The target is an orphan protein from Gammaproteobacteria, possibly a single domain of it.

Target sequence: MKIELKLLIIFCTCYALPSHAWWLVSTNTTAALTSANADVSDKAHNEWLTKRFSKQHQQLMPIVAVADMFFSCNQVRASDKVDYKLNYLITEMDKNILAEKLAACLAEDSMKSDVALNFGLFGCFHQQLAHLSKVEREQKMLLVKKSVSALSREERQKSFTQCVTQQSIHYLK

Starting nanobody sequence: QLQLVESGGGLVQAGGSMRLSCAASRNIFLYIVGWHRQAPGKQRELVAKISAVLTDYADSVKGRFTISRDNTKNTVYLQMNSLKVEDTAVYYCAAGLLYDSTSYWGQGTQVTVSS

Predicted starting complex, target first:
């Protein structure tokens, strides 16, 4: 388990992970918060927001992604007896312990596998739909599952990146 | 490949209503689907977006336009109420998996609002 303290982030093709700090990765997808669609008259304000949130957001995204994967994996495989809440995994759990728990839950599947990617998607959308009633969320999660099965790997990577981008906003200080 | 086909455009009097449809060739639930419009001599502008999680609107259409989705038909709608002459444009359906990146465009449908 110690070999996984510096794990490579599952945002595979869109990320380069430094070998020492897997949670300190910059990403092209953080540019989604840039002012590409902004009004020209508001450019200076949008650039300030992007700089302020982009740094924190980039630091949060890999942590959130790994937490989504473990949360969903543990719901299915029960690799840990504790029923962790996703907020606890993101905000309270030690980041190296979180990565170790994901690796244990994935067992023979790598963090770059299709399995891990799908777990991440299910974890992210489960939280993003948490404002719905239980019945409505379960119905929408069936649509998520169907849609995930119909997407290519590249499309699933983009969808997961976008979902984590939005999810991570909740954790900005 | 994802194909998008818009329909429902035409001529309408100011103050009237119209619903545009964007039929997708496959499941688009995880896509961010948007309506854009381009009036003659103007730049294309975002009107509304819908994702699995959120909707978003341009300020110029808030309260008058509603974006919605029918997942059983792979179709996204734009309900346009209280139409103004300024809403006259070609309306395009667009889809992508990232908020600020569009991978697919429809061919557009003309909306003309007469005074």
């Amino acid at each position: 388990m110690k070999i996984e303290l510096k794990l490579l982030i599952i945002f595979c093709t869109c990320y380069a992970l430094p070998s020492h700090a897997w949670w300190l990765v910059s990403t092209n997808t953080t540019a989604a918060l840039t002012s590409a669609n902004a009004d020209v008259s508001d450019k200076a304000h949008n650039e300030w927001l992007t700089k302020r949130f982009s740094k924190q957001h980039q630091q949060l995204m890999p942590i959130v992604a790994v937490a989504d994967m473990f949360f969903s994996c543990n719901q299915v495989r029960a690799s840990d007896k504790v029923d962790y809440k996703l907020n606890y995994l993101i905000t309270e759990m030690d980041k190296n312990i979180l990565a170790e728990k994901l690796a244990a839950c994935l067992a023979e599947d790598s963090m770059k596998s299709d399995v891990a990617l799908n777990f991440g998607l299910f974890g992210c959308f489960h939280q993003q739909l948490a404002h719905l009633s239980k019945v409505e969320r379960e119905q929408k999660m069936l649509l998520v599952k169907k849609s995930v099965s119909a997407l290519s790997r590249e499309e699933r990577q983009k969808s997961f990146t976008q979902c984590v981008t939005q999810q991570s906003i909740h954790y900005l200080k | 490949q994802l194909q998008l086909v818009e329909s429902g455009g035409g001529l309408v009097q100011a103050g009237g209503s119209m619903r545009l449809s964007c039929a997708a060739s496959r499941n688009i639930f995880l896509y961010i689907v948007g309506w854009h419009r381009q009036a003659p001599g103007k730049q294309r502008e975002l009107v509304a977006k819908i994702s699995a999680v959120l909707t978003d609107y341009a300020d110029s259409v808030k309260g008058r336009f509603t974006i919605s989705r029918d997942n059983t038909k792979n179709t996204v709608y734009l309900q346009m109420n209280s139409l103004k002459v300024e809403d006259t444009a070609v309306y395009y359906c667009a889809a992508g998996l990232l908020y600020d990146s569009t991978s697919y465009w429809g061919q557009g449908t003309q909306v003309t609002v007469s005074s």

The site on the target is mostly helical. It includes a hydrophobic patch (Phe125, Val144, Val148 and Leu151), the polar residues Glu155, Lys158 and Gln162, and a loop bearing Trp22 and Trp23. Residues are numbered sequentially along each chain, not by an antibody scheme. All structures and binding outcomes here are computed predictions, not laboratory measurements. The starting nanobody is the first running best.

## Design 1: Leu97→Phe

Q: The binder's Leu97, in CDR3, rests against target Glu155 and Lys158. What happens if it becomes phenylalanine?

A: The design comes out far behind the start in the prediction, so leucine stays. No reliable bound arrangement emerges, leaving no new contacts to examine. The rigid ring may be hard to accommodate here.

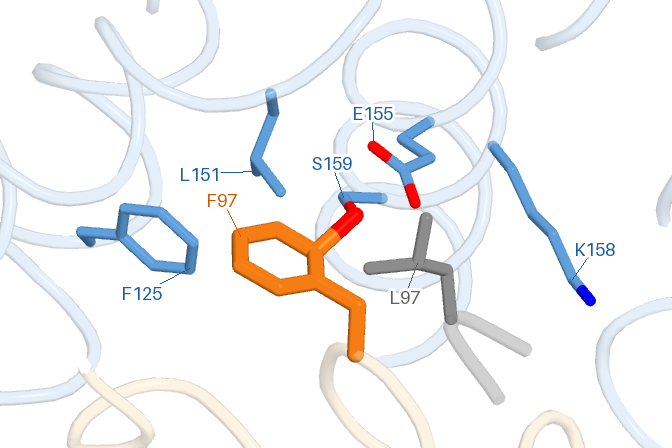
Leu97→Phe, with the old side chain in gray, the new one in orange, and target residues including Glu155 and Lys158 in blue. Throughout, dashed lines are the polar contacts of just the one model drawn; the text goes by what most predictions agree on, which may be fewer bonds.

## Design 2: Ser103→Pro

Q: Ser103, in CDR3, has no stable contact with the target. How does proline fare there?

A: The edit is predicted to be helpful and joins the running best. Pro103 lies against target Trp22, and the binder shifts, bringing Leu98 against target Thr161 and Gln162, and Tyr99 against Gln162. Proline packs well on aromatic rings and may also stiffen the loop.

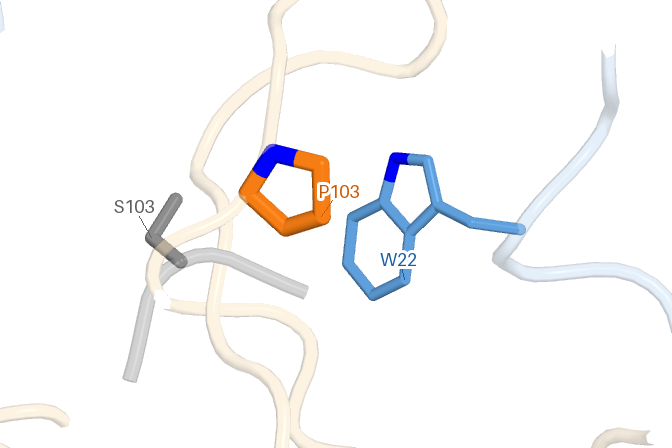
Ser103→Pro beside target Trp22.

## Design 3: Ala52→Val + Leu98→Asp

Q: Ala52, in CDR2, touches target Phe125 and makes a backbone hydrogen bond to Lys140. Leu98, in CDR3, meets target Lys158, Thr161 and Gln162. What do valine and aspartate do in their places?

A: The pair comes out ahead in the prediction, and both are kept. Val52 retains alanine's contacts and adds target Leu129, though neighboring Val53 leaves Phe125. Asp98 touches Gln162 and makes a backbone hydrogen bond to target Trp23, while binder Asp100 gains a salt bridge with target Arg52. Fuller hydrophobic packing and new polar contacts could both contribute, so neither edit can be credited alone.

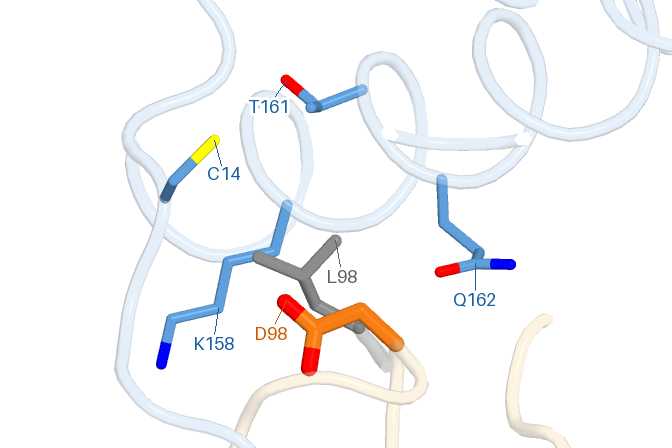
Leu98→Asp with target Lys158, Thr161 and Gln162.

## Design 4: Leu30→His

Q: Leu30, in CDR1, sits among target Phe125, Val144, Ser147, Val148 and Leu151. How does histidine compare?

A: It is predicted to be very harmful and is dropped. His30 touches only target Leu143, and the binder moves. Despite some new contacts in CDR2, binder Arg26 loses its salt bridge to Glu155, and Asn27 its hydrogen bond to Ser147. A polar ring probably suits this oily patch poorly.

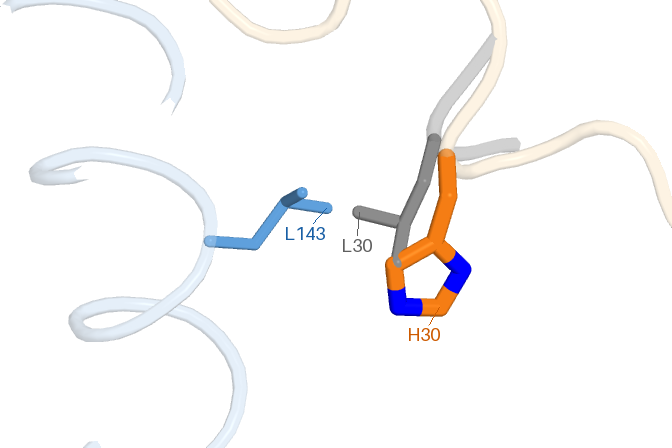
Leu30→His near target Leu143, with the old binder overlaid on the new pose.

## Design 5: Val52→Gln

Q: Binder Val52 contacts target Phe125 and Leu129, with a backbone hydrogen bond to Lys140. What follows from placing glutamine here?

A: In the prediction, this design falls far behind the running best. Gln52 keeps only the Phe125 contact, and binder Tyr31 loses its hydrogen bond to target Glu155. A long polar side chain seems a poorer match for these hydrophobic neighbors than alanine or valine.

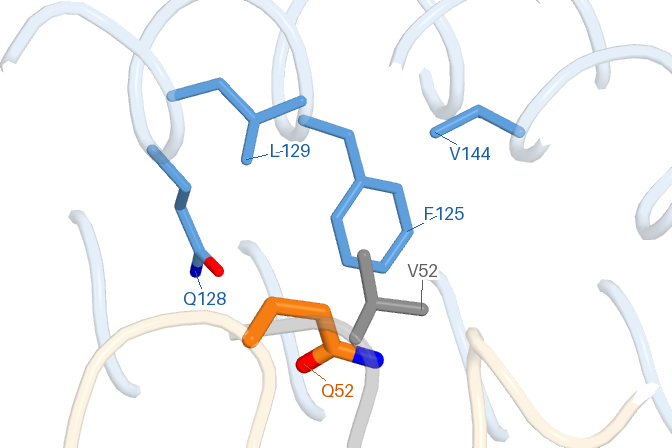
Val52→Gln with target Phe125, Gln128, Leu129 and Val144.

## Design 6: Ile32→Val + Pro103→Leu

Q: Ile32, in CDR1, leans on target Trp23 and Gln162, while Pro103 has no consistent contact in the current running best. What if they become valine and leucine?

A: Together the edits are predicted to be very harmful, and neither is kept. Val32 holds Gln162 but loses Trp23, and Leu103 finds no steady partner. The binder shifts, parting its Tyr31, Tyr99 and Asp100 from target Glu155, Trp48 and Arg52, respectively. The shorter side chain at 32, a looser CDR3, or both may be responsible.

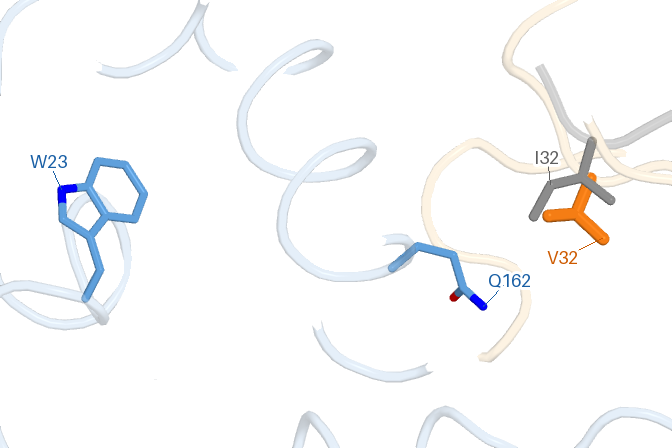
Ile32→Val with target Trp23 and Gln162.

## Design 7: Leu30→Tyr + Ala94→Ile

Q: Binder Leu30 occupies the target's hydrophobic patch, and Ala94, in CDR3, has no regular contact. How do tyrosine and isoleucine perform?

A: They come out far behind in the prediction and are discarded. The binder adopts a different pose, with Tyr30 on target Leu143 and Ile94 on target Trp23. Tyrosine may be too large or polar for the patch, although Ile94 could also drive the rearrangement.

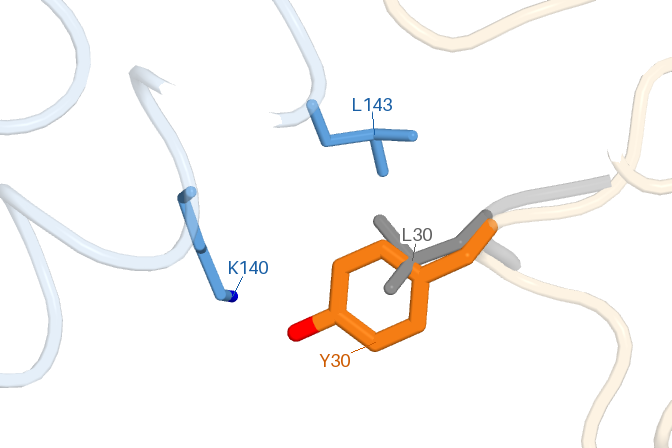
Leu30→Tyr near target Lys140 and Leu143, with the old binder overlaid on the new pose.

## Design 8: Ala58→Asn + Pro103→Phe

Q: Neither Ala58, in CDR2, nor Pro103 touches the target steadily at this point. What is the effect of asparagine and phenylalanine there?

A: The combination is predicted to be very harmful, so the running best stands. Neither new residue settles on the target, yet binder Tyr31, Tyr99 and Asp100 lose the same contacts as in design 6. Both designs remove Pro103, which suggests that it supports the shape of CDR3, though neither isolates that edit.

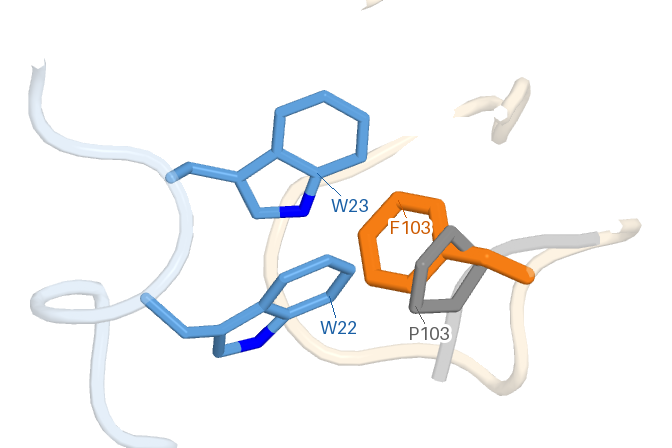
Pro103→Phe with target Trp22 and Trp23.

## Design 9: Ala58→Ile + Leu97→Trp

Q: Binder Ala58 lacks a stable contact, and Leu97 now rests on target Glu155 alone. What happens with isoleucine and tryptophan?

A: This design comes out behind in the prediction and is set aside. Ile58 reaches target Val25, and Trp97 lies on Lys158 and Ser159. The binder shifts and gains contacts with the target's Trp22 and Trp23, but Tyr99 loses Trp48 and its backbone bond to Gln162, and the Asp100 salt bridge breaks. As in design 1, an aromatic ring at 97 may be too bulky, though Ile58 could share the blame.

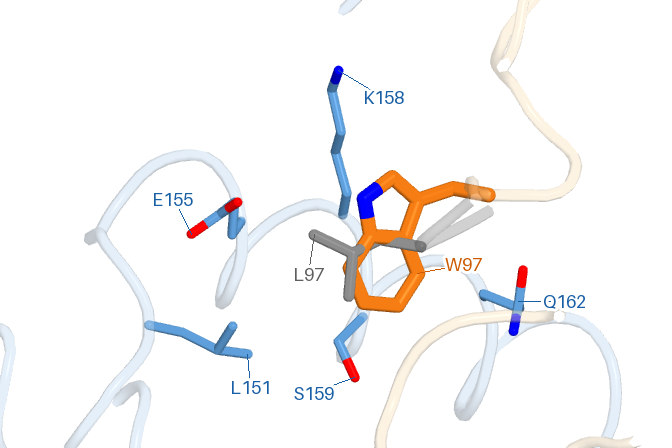
Leu97→Trp with target Glu155, Lys158 and Ser159.

## Design 10: Tyr31→Phe

Q: Tyr31, in CDR1, forms a hydrogen bond with target Glu155. How does phenylalanine, the same ring without the hydroxyl, compare?

A: It comes out ahead in the prediction, giving a new running best. Phe31 only grazes target Leu151 and Glu155, so the contacts do not explain the gain. Perhaps the hydrogen bond does not repay the cost of taking the hydroxyl out of water.

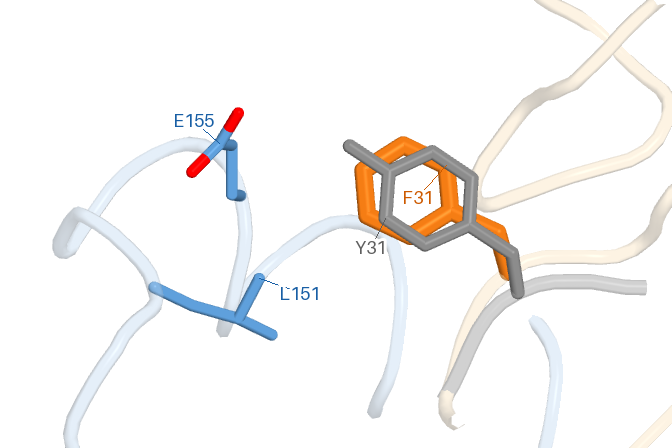
Tyr31→Phe beside target Leu151 and Glu155.

## Design 11: Leu30→Thr

Q: Binder Leu30 still nestles among target Phe125, Val144, Ser147, Val148 and Leu151. What does threonine do there?

A: Threonine is predicted to be very harmful, and leucine remains. Like histidine, it touches only target Leu143, and the shifted binder loses the polar bonds of Arg26 and Asn27 while gaining contacts in CDR2. It is probably too short and polar to fill the patch.

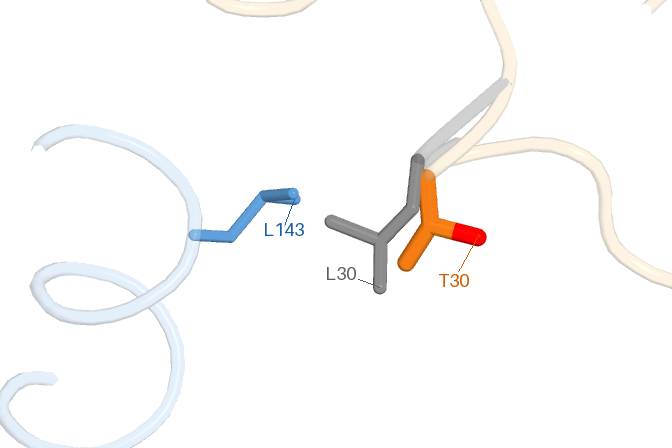
Leu30→Thr near target Leu143, with the old binder overlaid on the new pose.

## Design 12: Ser101→Phe

Q: Ser101, in CDR3, lightly brushes target Trp22 and Lys158. What if it becomes phenylalanine?

A: The prediction puts this design behind, so serine stays. Phe101 reaches target Ser19, but the binder moves, and its His36, Leu46 and Lys49 lose contacts with target Trp22 or Trp23. The large ring may pry the binder away from that loop.

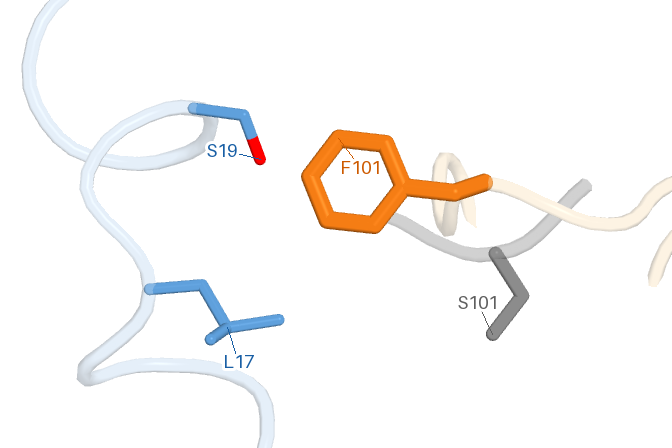
Ser101→Phe near target Leu17 and Ser19, with the old binder overlaid on the new pose.

## Design 13: Val33→Met

Q: Val33, in CDR1, has no regular partner on the target. How does methionine fare?

A: The edit is predicted to be harmless but brings no clear gain, and it is not kept. Met33 just reaches target Trp23. Binder Pro103 and Trp105 gain contacts with Trp23 and Trp22, respectively, while Ile32 loses target Gln162, changes that may offset one another.

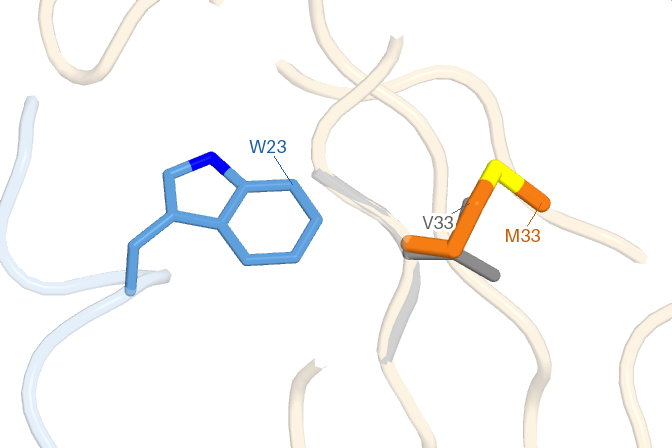
Val33→Met beside target Trp23.

## Design 14: Phe29→Tyr

Q: Phe29, in CDR1, lies across target Leu143, Val144 and Ser147. What does adding a hydroxyl do?

A: The design comes out about level in the prediction, and the running best keeps phenylalanine. Tyr29 touches the same residues, suggesting that the ring does the work and the hydroxyl is simply tolerated.

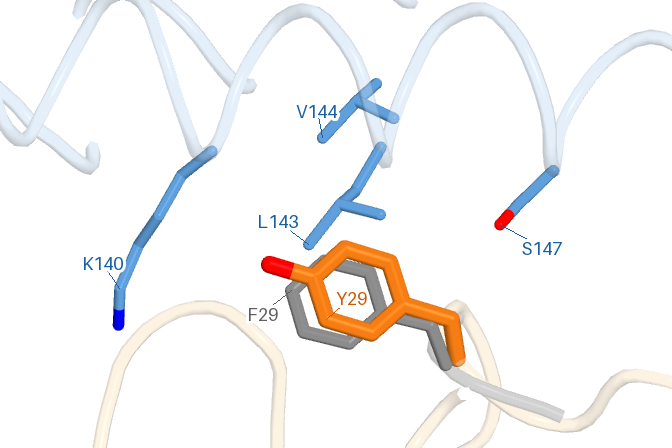
Phe29→Tyr with target Lys140, Leu143, Val144 and Ser147.

## Design 15: Arg26→Tyr + Leu30→Phe

Q: In CDR1, Arg26 forms a salt bridge with target Glu155, and Leu30 fills the hydrophobic patch. How do tyrosine and phenylalanine compare?

A: The pair falls far behind in the prediction and is dropped. Tyr26 replaces the salt bridge with a hydrogen bond, while Phe30 keeps leucine's contacts and adds target Ser159. Binder Asn27 and Val52 lose target Ser147 and Leu129, respectively. The lost charge pairing, crowding by the ring, or both could account for the result.

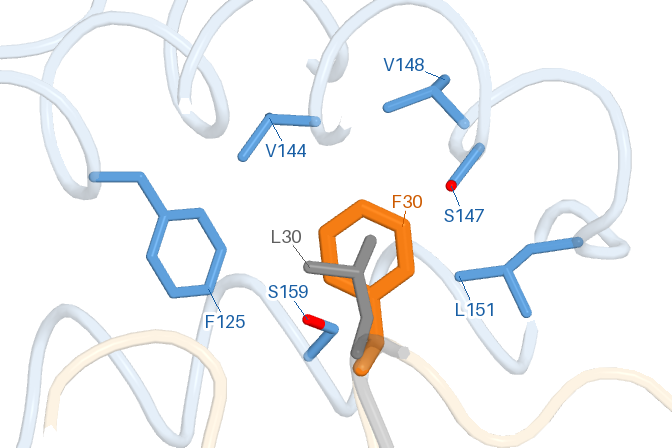
Leu30→Phe among target Phe125, Val144, Ser147, Val148, Leu151 and Ser159.

## The overall best

Design 10 is the overall best, far ahead of the start in the prediction. It carries Tyr31→Phe + Ala52→Val + Leu98→Asp + Ser103→Pro.

Final sequence: QLQLVESGGGLVQAGGSMRLSCAASRNIFLFIVGWHRQAPGKQRELVAKISVVLTDYADSVKGRFTISRDNTKNTVYLQMNSLKVEDTAVYYCAAGLDYDSTPYWGQGTQVTVSS

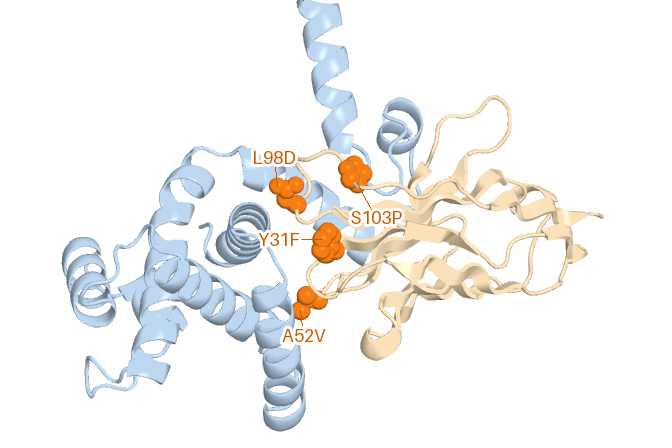
The final complex, with the target in pale blue, the binder in pale orange, and side chains that differ from the start as orange spheres.

## What this target wants

The predictions favor leucine at binder position 30 on the target's hydrophobic patch, with Arg26 paired to target Glu155 and Asn27 bonded to target Ser147. Binder position 29 accepts phenylalanine or tyrosine, position 31 prefers phenylalanine, and position 52 suits a compact hydrophobic residue against target Phe125 and Leu129.

In CDR3, they favor leucine at 97, a small residue at 101 and proline at 103. The best design also sets Asp98 against target Lys158 and Gln162, Tyr99 against target Trp23, Trp48 and Gln162, and Asp100 opposite target Arg52. Its His36, Leu46 and Lys49 hold the target's tryptophan loop.

The predictions disfavor polar residues at binder positions 30 and 52, and large rings at 97 and 101. Aromatic residues at 30, removing the charge at 26 and shortening Ile32 also look risky, though that evidence comes only from paired edits.